The starting design is a 69-residue, three-helix minibinder against the large ribosomal subunit protein uL10 of Finegoldia magna. All structures and binding changes here come from computer predictions for each variant, not from measurements.

Target sequence: MKEHVLNQKKAVVEEIKGHINDAKSMVIVDYRGLDVSEATELREKFRNENVLFKVYKNTMMNFAFKELGFEGFLDYLSGPNAVAFSMDDPIAAARIAKEFAADHENLEIKAGYLGDKFLDVEGVKKIASIPSREVLLTKMLGSFKAPVSKFVYLADAIAKSKAEGSEETESNETTETVEE

Starting design: DEDEYLEIFMIMLNILMKDLIKEGEMSEELVRGFEKHFEEVREMMEDKELFEKYYNRFKKLKEEWEAQQ

Here is the predicted structure of the unmutated complex.
Amino acid sequence: MKEHVLNQKKAVVEEIKGHINDAKSMVIVDYRGLDVSEATELREKFRNENVLFKVYKNTMMNFAFKELGFEGFLDYLSGPNAVAFSMDDPIAAARIAKEFAADHENLEIKAGYLGDKFLDVEGVKKIASIPSREVLLTKMLGSFKAPVSKFVYLADAIAKSKAEGSEETESNETTETVEE
Amino acid sequence: DEDEYLEIFMIMLNILMKDLIKEGEMSEELVRGFEKHFEEVREMMEDKELFEKYYNRFKKLKEEWEAQQ
């Protein structure tokens, strides 16, 4: 056994496991179609929101995700992948990836996790419609009276509207009741 | 569909509660708010077993916070 090579692989796996344990959500993307300018812009957007954007060998990711019970990602660990780890805002990686993909066809969202729940591509896109921390906090304090059913309906309507609208960074992260 | 959004909502509530506990911002008023919203989800959600999964996580967080008081 080549001890030096084994120790390096174990260190990478432990690093990935650390990120998995620290993250509130994760998104896997295919980013290879992006040019240097686009990739730099994407990395900057992630950095600004404390989203850790990393490329690891698929075999190392496979070991880390499998050991921690994130087996939903294993089918997506072929070909070129990057993982965005949301460390503070649980929706940040999904929101940034969705908004960036809307303007840059070469970024492809593959799958995600919110906590321990696996999300397919459509589930990742739905996260972008979830109320922000501030809105949720306001609602828990009773200052925002809209029933949960309105959030469900509004989130679905916004997801459909954004698919058409292209430039809707009206970034009002609140799920205010708009006529949709 | 509706149950999927409700599941995501409960996950977000548990993440928020965990953060509030870590930050020292949790309060009895907030606990009542979380309880009300989990009860609202309970009334709407068809998959009761799935509801209980996330409600039990909430109850564990509540117990942890109360033990710190």

Helix 1 supplies most of the interface. Its Ile8, Ile11, Met12 and Ile15 cover a target patch around Pro90, Leu114 and Ile130, while its Leu16 and Leu20 lie along target Arg133, Leu136 and Leu137. Flanking acidic side chains pair with the target's Lys24, Lys117, Lys126 and Arg133. Helix 2 rests against target Met140 and Val148, and helix 3 adds a salt bridge from Arg57 to target Asp116. This design begins as the current lead, and every edit is to the binder.

## Round 1

Leu16Glu gives a poorer predicted binder. The helix 1 leucine lies against target Arg133 and Leu136, whereas glutamate offers only a salt bridge to Arg133. The new charge pair apparently cannot repay the lost hydrophobic contact, and Leu16 stays.

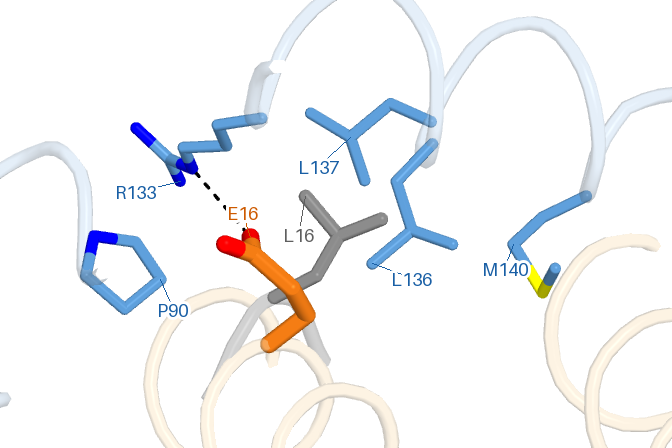
Leu16Glu, with the old side chain in gray, the new one in orange, and target residues including Arg133 and Leu136 in blue. Each close-up shows one of several predicted models, with close polar atoms joined by dashes; the text counts only contacts that most of the models share.

## Round 2

With Tyr5Val, Leu20Trp, Met44Asn and Lys53His, the modelled interaction gets much weaker. Val5 loses the tyrosine's hold on target Lys126, Val152, Ala155 and Asp156, Asn44 lets go of target Val148 and Ser149, and the binder shifts. Trp20 still meets target Leu137. Lost packing is a plausible cause, though no single edit can be blamed. The set is dropped.

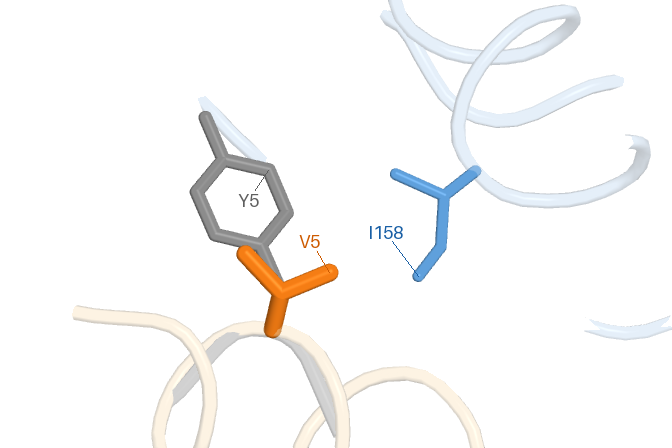
Tyr5Val near target Ile158, with the old binder laid onto the new pose.

## Round 3

Leu20Met leaves predicted binding essentially unchanged. Methionine sits against target Leu137 as leucine does, suggesting that either nonpolar chain serves here. The starting design remains the current lead.

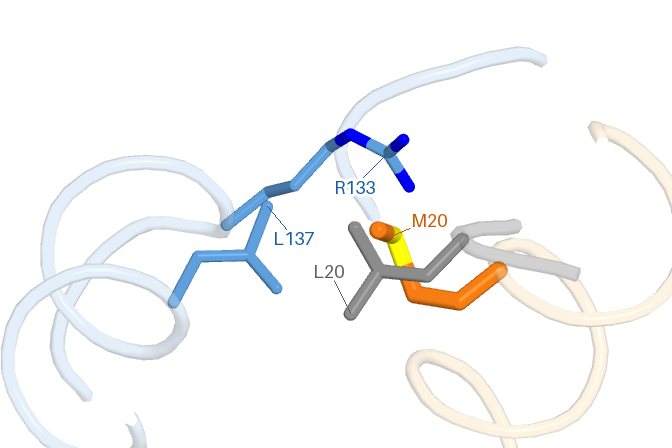
Leu20Met beside target Arg133 and Leu137.

## Round 4

The Ile8Leu variant is predicted to bind more tightly and becomes the current lead. This helix 1 position keeps target Leu114 and Ile130 and exchanges Lys117 for Leu119. Leucine branches farther from the backbone than isoleucine, which may fit this hydrophobic pocket better, and it generally favors helices. Elsewhere, binder Asp19 gains a salt bridge to target Arg133.

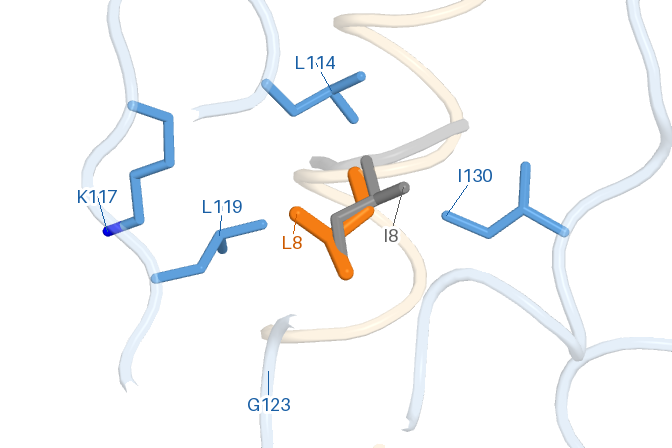
Ile8Leu among target Leu114, Lys117, Leu119 and Ile130.

## Round 5

Glu2Val, Ile15Leu, Glu29Arg and Glu40Asp together perform on a par with the current lead in silico. Val2 adds target Tyr153 and Asp156, Leu15 adds target Gly115, and Arg29 hydrogen-bonds to the backbone of target Leu141. The shorter Asp40, however, loses the bond to target Val148. Gains and losses may cancel, and none of the edits is kept.

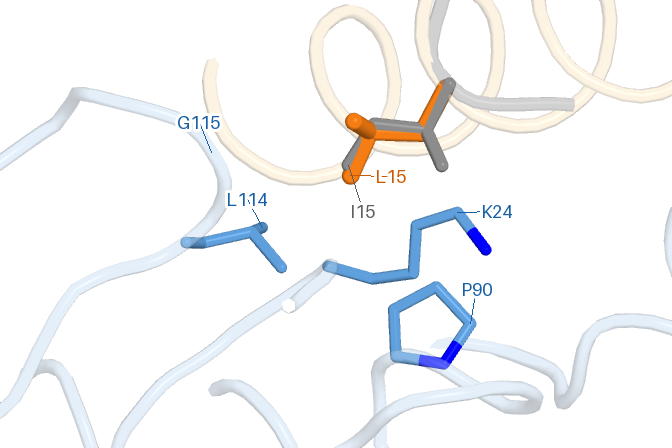
Ile15Leu with target Lys24, Pro90, Leu114 and Gly115.

## Round 6

His37Glu makes no appreciable difference to the modelled interaction. This helix 2 position still touches target Lys139 and Met140, and its hydrogen bond to the lysine becomes a salt bridge. The two polar pairings seem about equivalent, so the current lead stands.

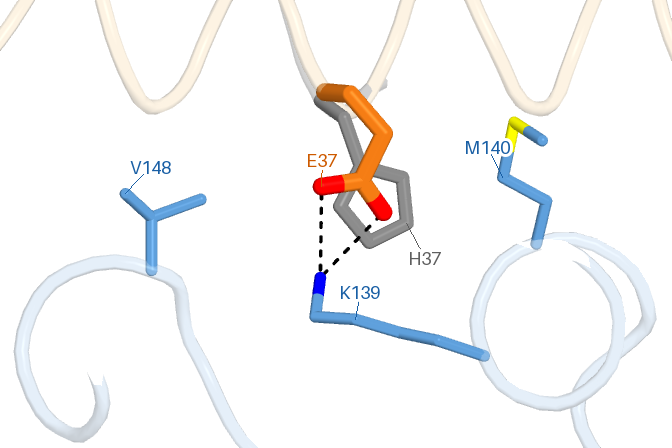
His37Glu near target Lys139, Met140 and Val148.

## Round 7

Met12Val, Asp19Trp, Leu30Asp and Met44Gln yield a far poorer predicted binder, which is set aside. Its placement is too uncertain for new contacts to be read. In the current lead, Asp19 pairs with target Lys24 and Arg133, and Leu30 covers target Met140 and Leu141. Removing a matched charge and putting another against a nonpolar patch could both hurt, but neither is tested alone.

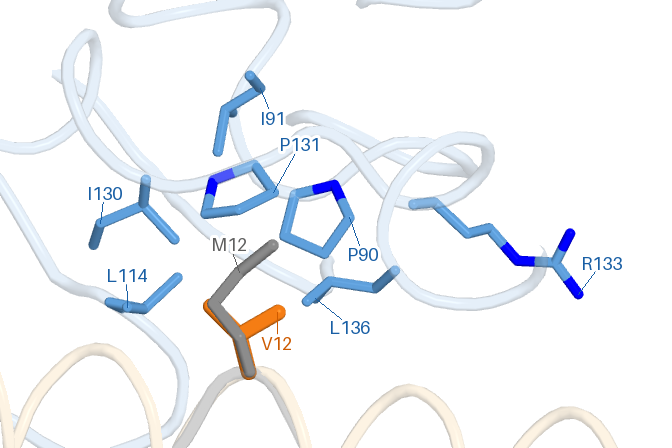
Met12Val near target Pro90, Leu114, Ile130 and Leu136, with the variant laid onto the earlier design's pose.

## Round 8

Leu8Phe, Asp19Arg, Leu20Met and Glu23Gln underperform by a wide margin in silico. Arg19 puts a positive charge beside target Arg133, and the salt bridges from binder positions 19 and 23 vanish. Phe8 trades target Ile130 for Ile127, and Met20 leaves target Leu137. Since Leu20Met alone is neutral in round 3, the charge mismatch is a likelier cause, possibly along with the bulky ring. All are discarded.

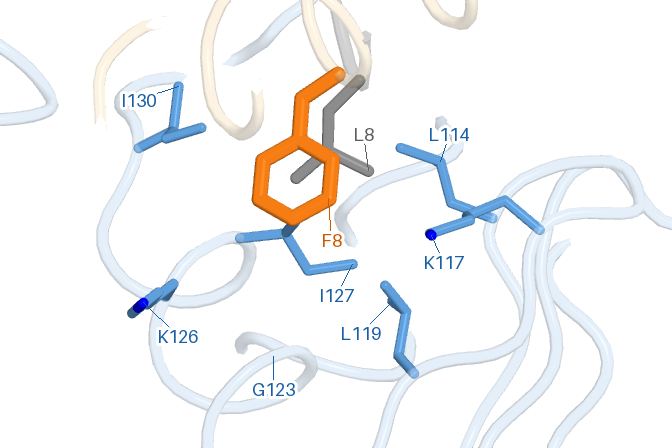
Leu8Phe among target Leu114, Leu119, Ile127 and Ile130.

## Round 9

A variant carrying Glu2Val, Leu6Phe, Leu16Phe and Leu30Trp is predicted to bind far more weakly. Binder positions 2 and 6 lose target Val152, and Trp30 swaps target Met140 for Leu137. Phe16 spreads onto target Pro90 and Leu137, while binder Leu20 loses Leu137. The larger rings may disturb neighboring packing even as they make contacts of their own. The current lead is unchanged.

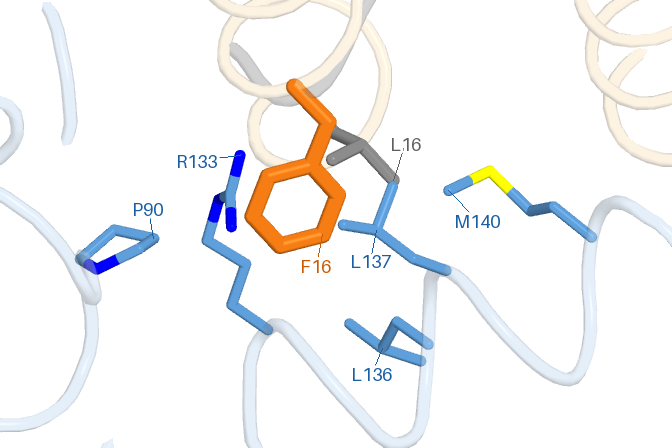
Leu16Phe with target Pro90, Arg133, Leu136 and Leu137.

## Round 10

After Glu2Asp, Leu6Met, Leu13Gln and Leu20Trp, the modelled interaction weakens sharply. Binder positions 2 and 6 again lose target Val152, polar Gln13 now faces target Met140, and Trp20 extends onto target Arg133. Binder Leu8 also parts from target Leu114 and Leu119, suggesting that helix 1 sits less well. These edits go no further.

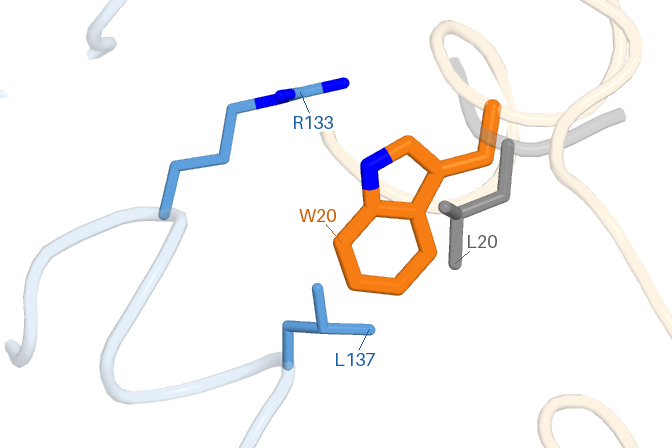
Leu20Trp beside target Arg133 and Leu137.

## Round 11

Tyr5Phe, Glu7Gly, Met44Arg and Arg57Ile make a poorer predicted binder and are not retained. Lacking the hydroxyl, Phe5 loses the hydrogen bond to the backbone of target Ser129. The salt bridges from binder Glu7 and Arg57 to target Lys117 and Asp116 disappear, and the binder settles differently, with Arg44 against target Ile158. Those polar links may help position it, and glycine may also loosen helix 1.

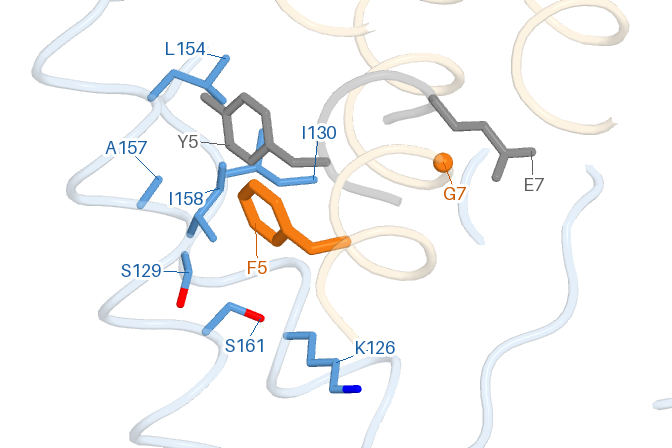
Tyr5Phe and Glu7Gly with target residues including Lys126, Ser129, Ile130 and Ile158.

## Round 12

Met12Ala, Leu30Met, Gly33Asn and His37Glu together outperform the current lead in silico, and all carry forward. Where glycine only grazes target Met140, Asn33 lies against it and hydrogen-bonds to its backbone. Met30 keeps target Met140 and Leu141, and Glu37 keeps only Met140. Ala12 gives up methionine's broad contact with target Pro90, Ile91, Leu114, Ile130 and Leu136, just brushing the last two.

The new backbone bond is an attractive explanation, and the small alanine may let neighbors resettle, as binder Leu13 moves from target Met140 to Leu136. Only His37Glu has been tested alone, to no effect, so the credit belongs to the combination.

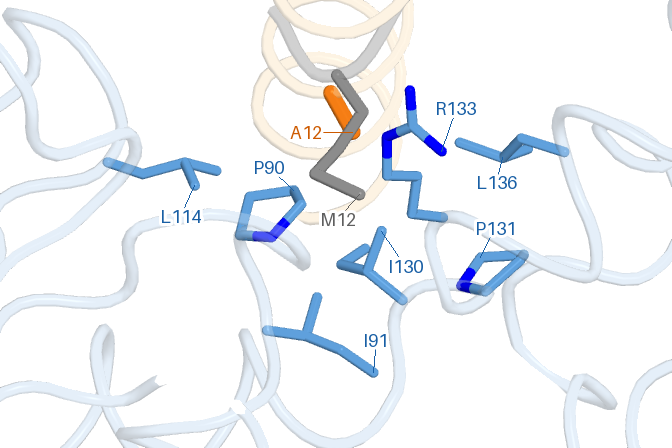
Met12Ala among target Pro90, Ile91, Leu114, Ile130 and Leu136.

## Round 13

With Ala12Met, Glu37His, Lys59Glu and Lys62Val, the design is predicted to bind more weakly. Met12 recovers its broad hydrophobic contact and His37 its bond to target Lys139, while binder Leu13 loses target Leu136. The edited helix 3 positions stay clear of the target. The contacts do not readily explain the decline, and the current lead holds.

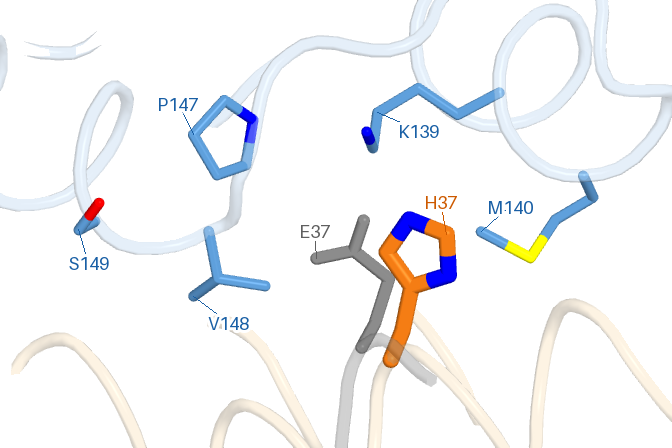
Glu37His near target Lys139, Met140 and Val148.

## Round 14

Met44Glu has no clear effect on predicted binding and is not adopted. In the current lead, this helix 2 methionine leans on target Lys150, whereas glutamate only skims target Ser149. The methionine contact appears dispensable.

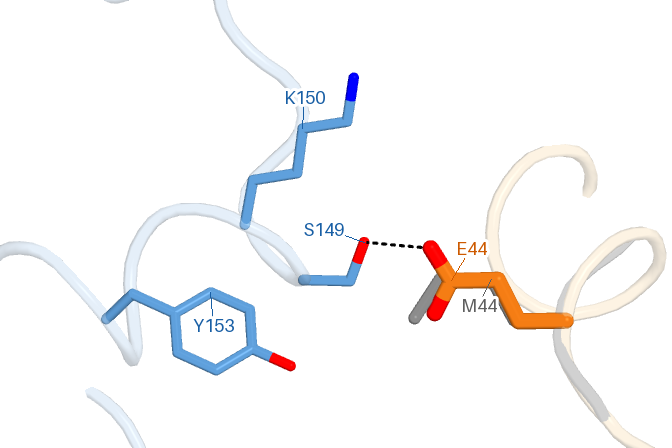
Met44Glu near target Ser149, Lys150 and Tyr153.

## Round 15

Met44Tyr ties with the current lead in silico and is left out. Tyrosine takes over the contact with target Lys150. With methionine, glutamate and tyrosine faring alike, this position seems to contribute little in the present pose.

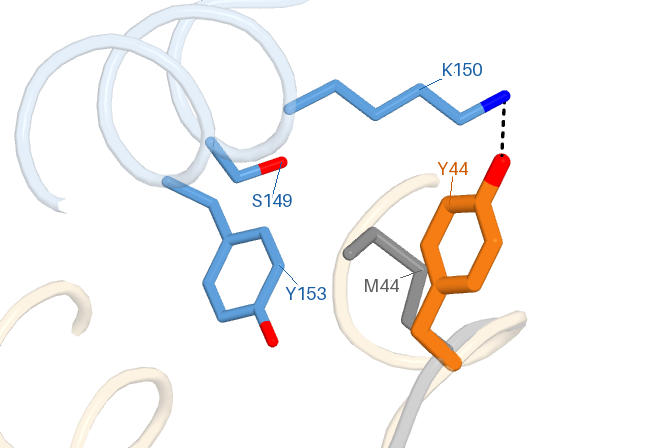
Met44Tyr near target Ser149, Lys150 and Tyr153.

## Round 16

Phe9Tyr, Met26Leu, Met44Glu and Glu63Lys produce a better predicted binder, which becomes the current lead. Tyr9 keeps target Pro131 and Leu136 and exchanges Ser149 for Val148. Binder Tyr5 gains a hydrogen bond to the backbone of target Ser129, and binder Leu16 reaches target Leu137. Leu26, in a loop, and Lys63, in helix 3, make no lasting target contact, and Met44Glu alone is neutral. That points toward Tyr9, though indirect effects of the others cannot be excluded.

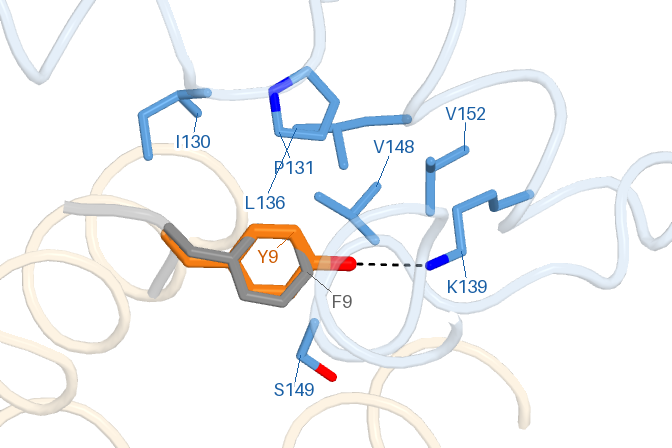
Phe9Tyr among target Pro131, Leu136, Val148 and Ser149.

## Round 17

With Glu29Arg, the modelled interaction holds level. Either side chain only grazes target Met140 and Leu141, with arginine also brushing Gly142, so charge probably matters little at this edge of helix 2. Glu29 stays.

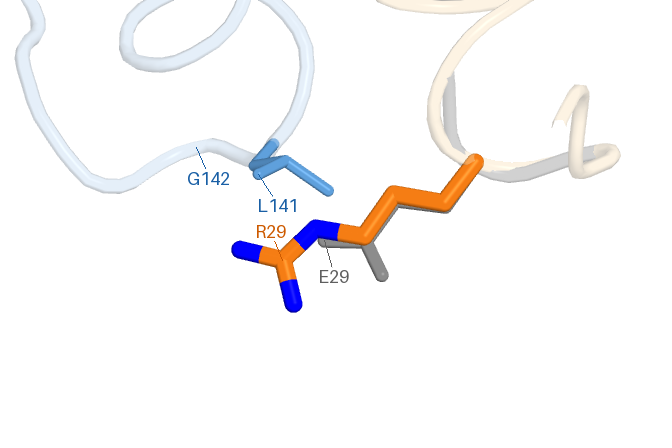
Glu29Arg beside target Leu141 and Gly142.

## Round 18

The Asp19Glu variant is predicted to bind about as tightly as the current lead. The longer acid preserves the salt bridges to target Lys24 and Arg133 and lies along the arginine, but it approaches the like-charged target Asp88, and binder Glu23 loses its bridge to Arg133. These effects may offset each other, and Asp19 stays.

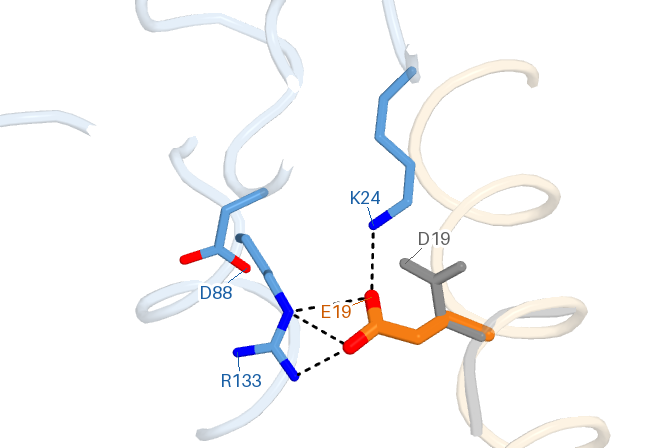
Asp19Glu with target Lys24, Asp88 and Arg133.

## Final design

The best design overall comes from round 16 and is predicted to bind far more tightly than the start, with a confidently modelled interface. It carries Ile8Leu, Phe9Tyr, Met12Ala, Met26Leu, Leu30Met, Gly33Asn, His37Glu, Met44Glu and Glu63Lys.

Final sequence: DEDEYLELYMIALNILMKDLIKEGELSEEMVRNFEKEFEEVREEMEDKELFEKYYNRFKKLKKEWEAQQ

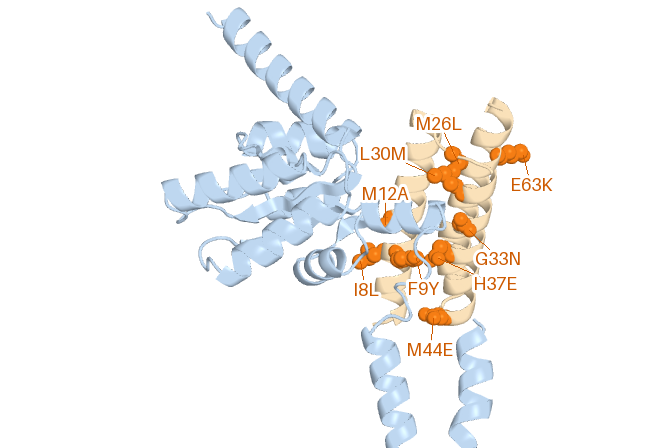
The whole final complex, with the target in pale blue, the binder in pale orange, and side chains that differ from the start as orange spheres.

## What the target wants

The predictions favor a hydrophobic face on helix 1. Single edits give the clearest evidence: leucine at binder position 8 against target Leu114, Leu119 and Ile130, and leucine over glutamate at 16 against target Arg133 and Leu136. Position 20 accepts leucine or methionine. Tyr9 and a small Ala12 are favored within combinations, and Tyr5 supplies a hydrogen bond to the target backbone.

Around that face, the models favor acids at binder positions 4, 7, 19 and 23, opposite the target's lysines and Arg133, with Arg57 opposite target Asp116. On helix 2, the favored arrangement surrounds target Met140 with nonpolar Met30 and Phe34 and a backbone-bonding Asn33. Binder positions 29, 37 and 44 each tolerate a change of charge.

The predictions argue against charge on the hydrophobic face. On the less certain evidence of combined edits, they also disfavor a positive residue beside target Arg133, stripping away the flanking salt bridges, replacing Tyr5, and large aromatic rings at binder positions 8, 16, 20 and 30.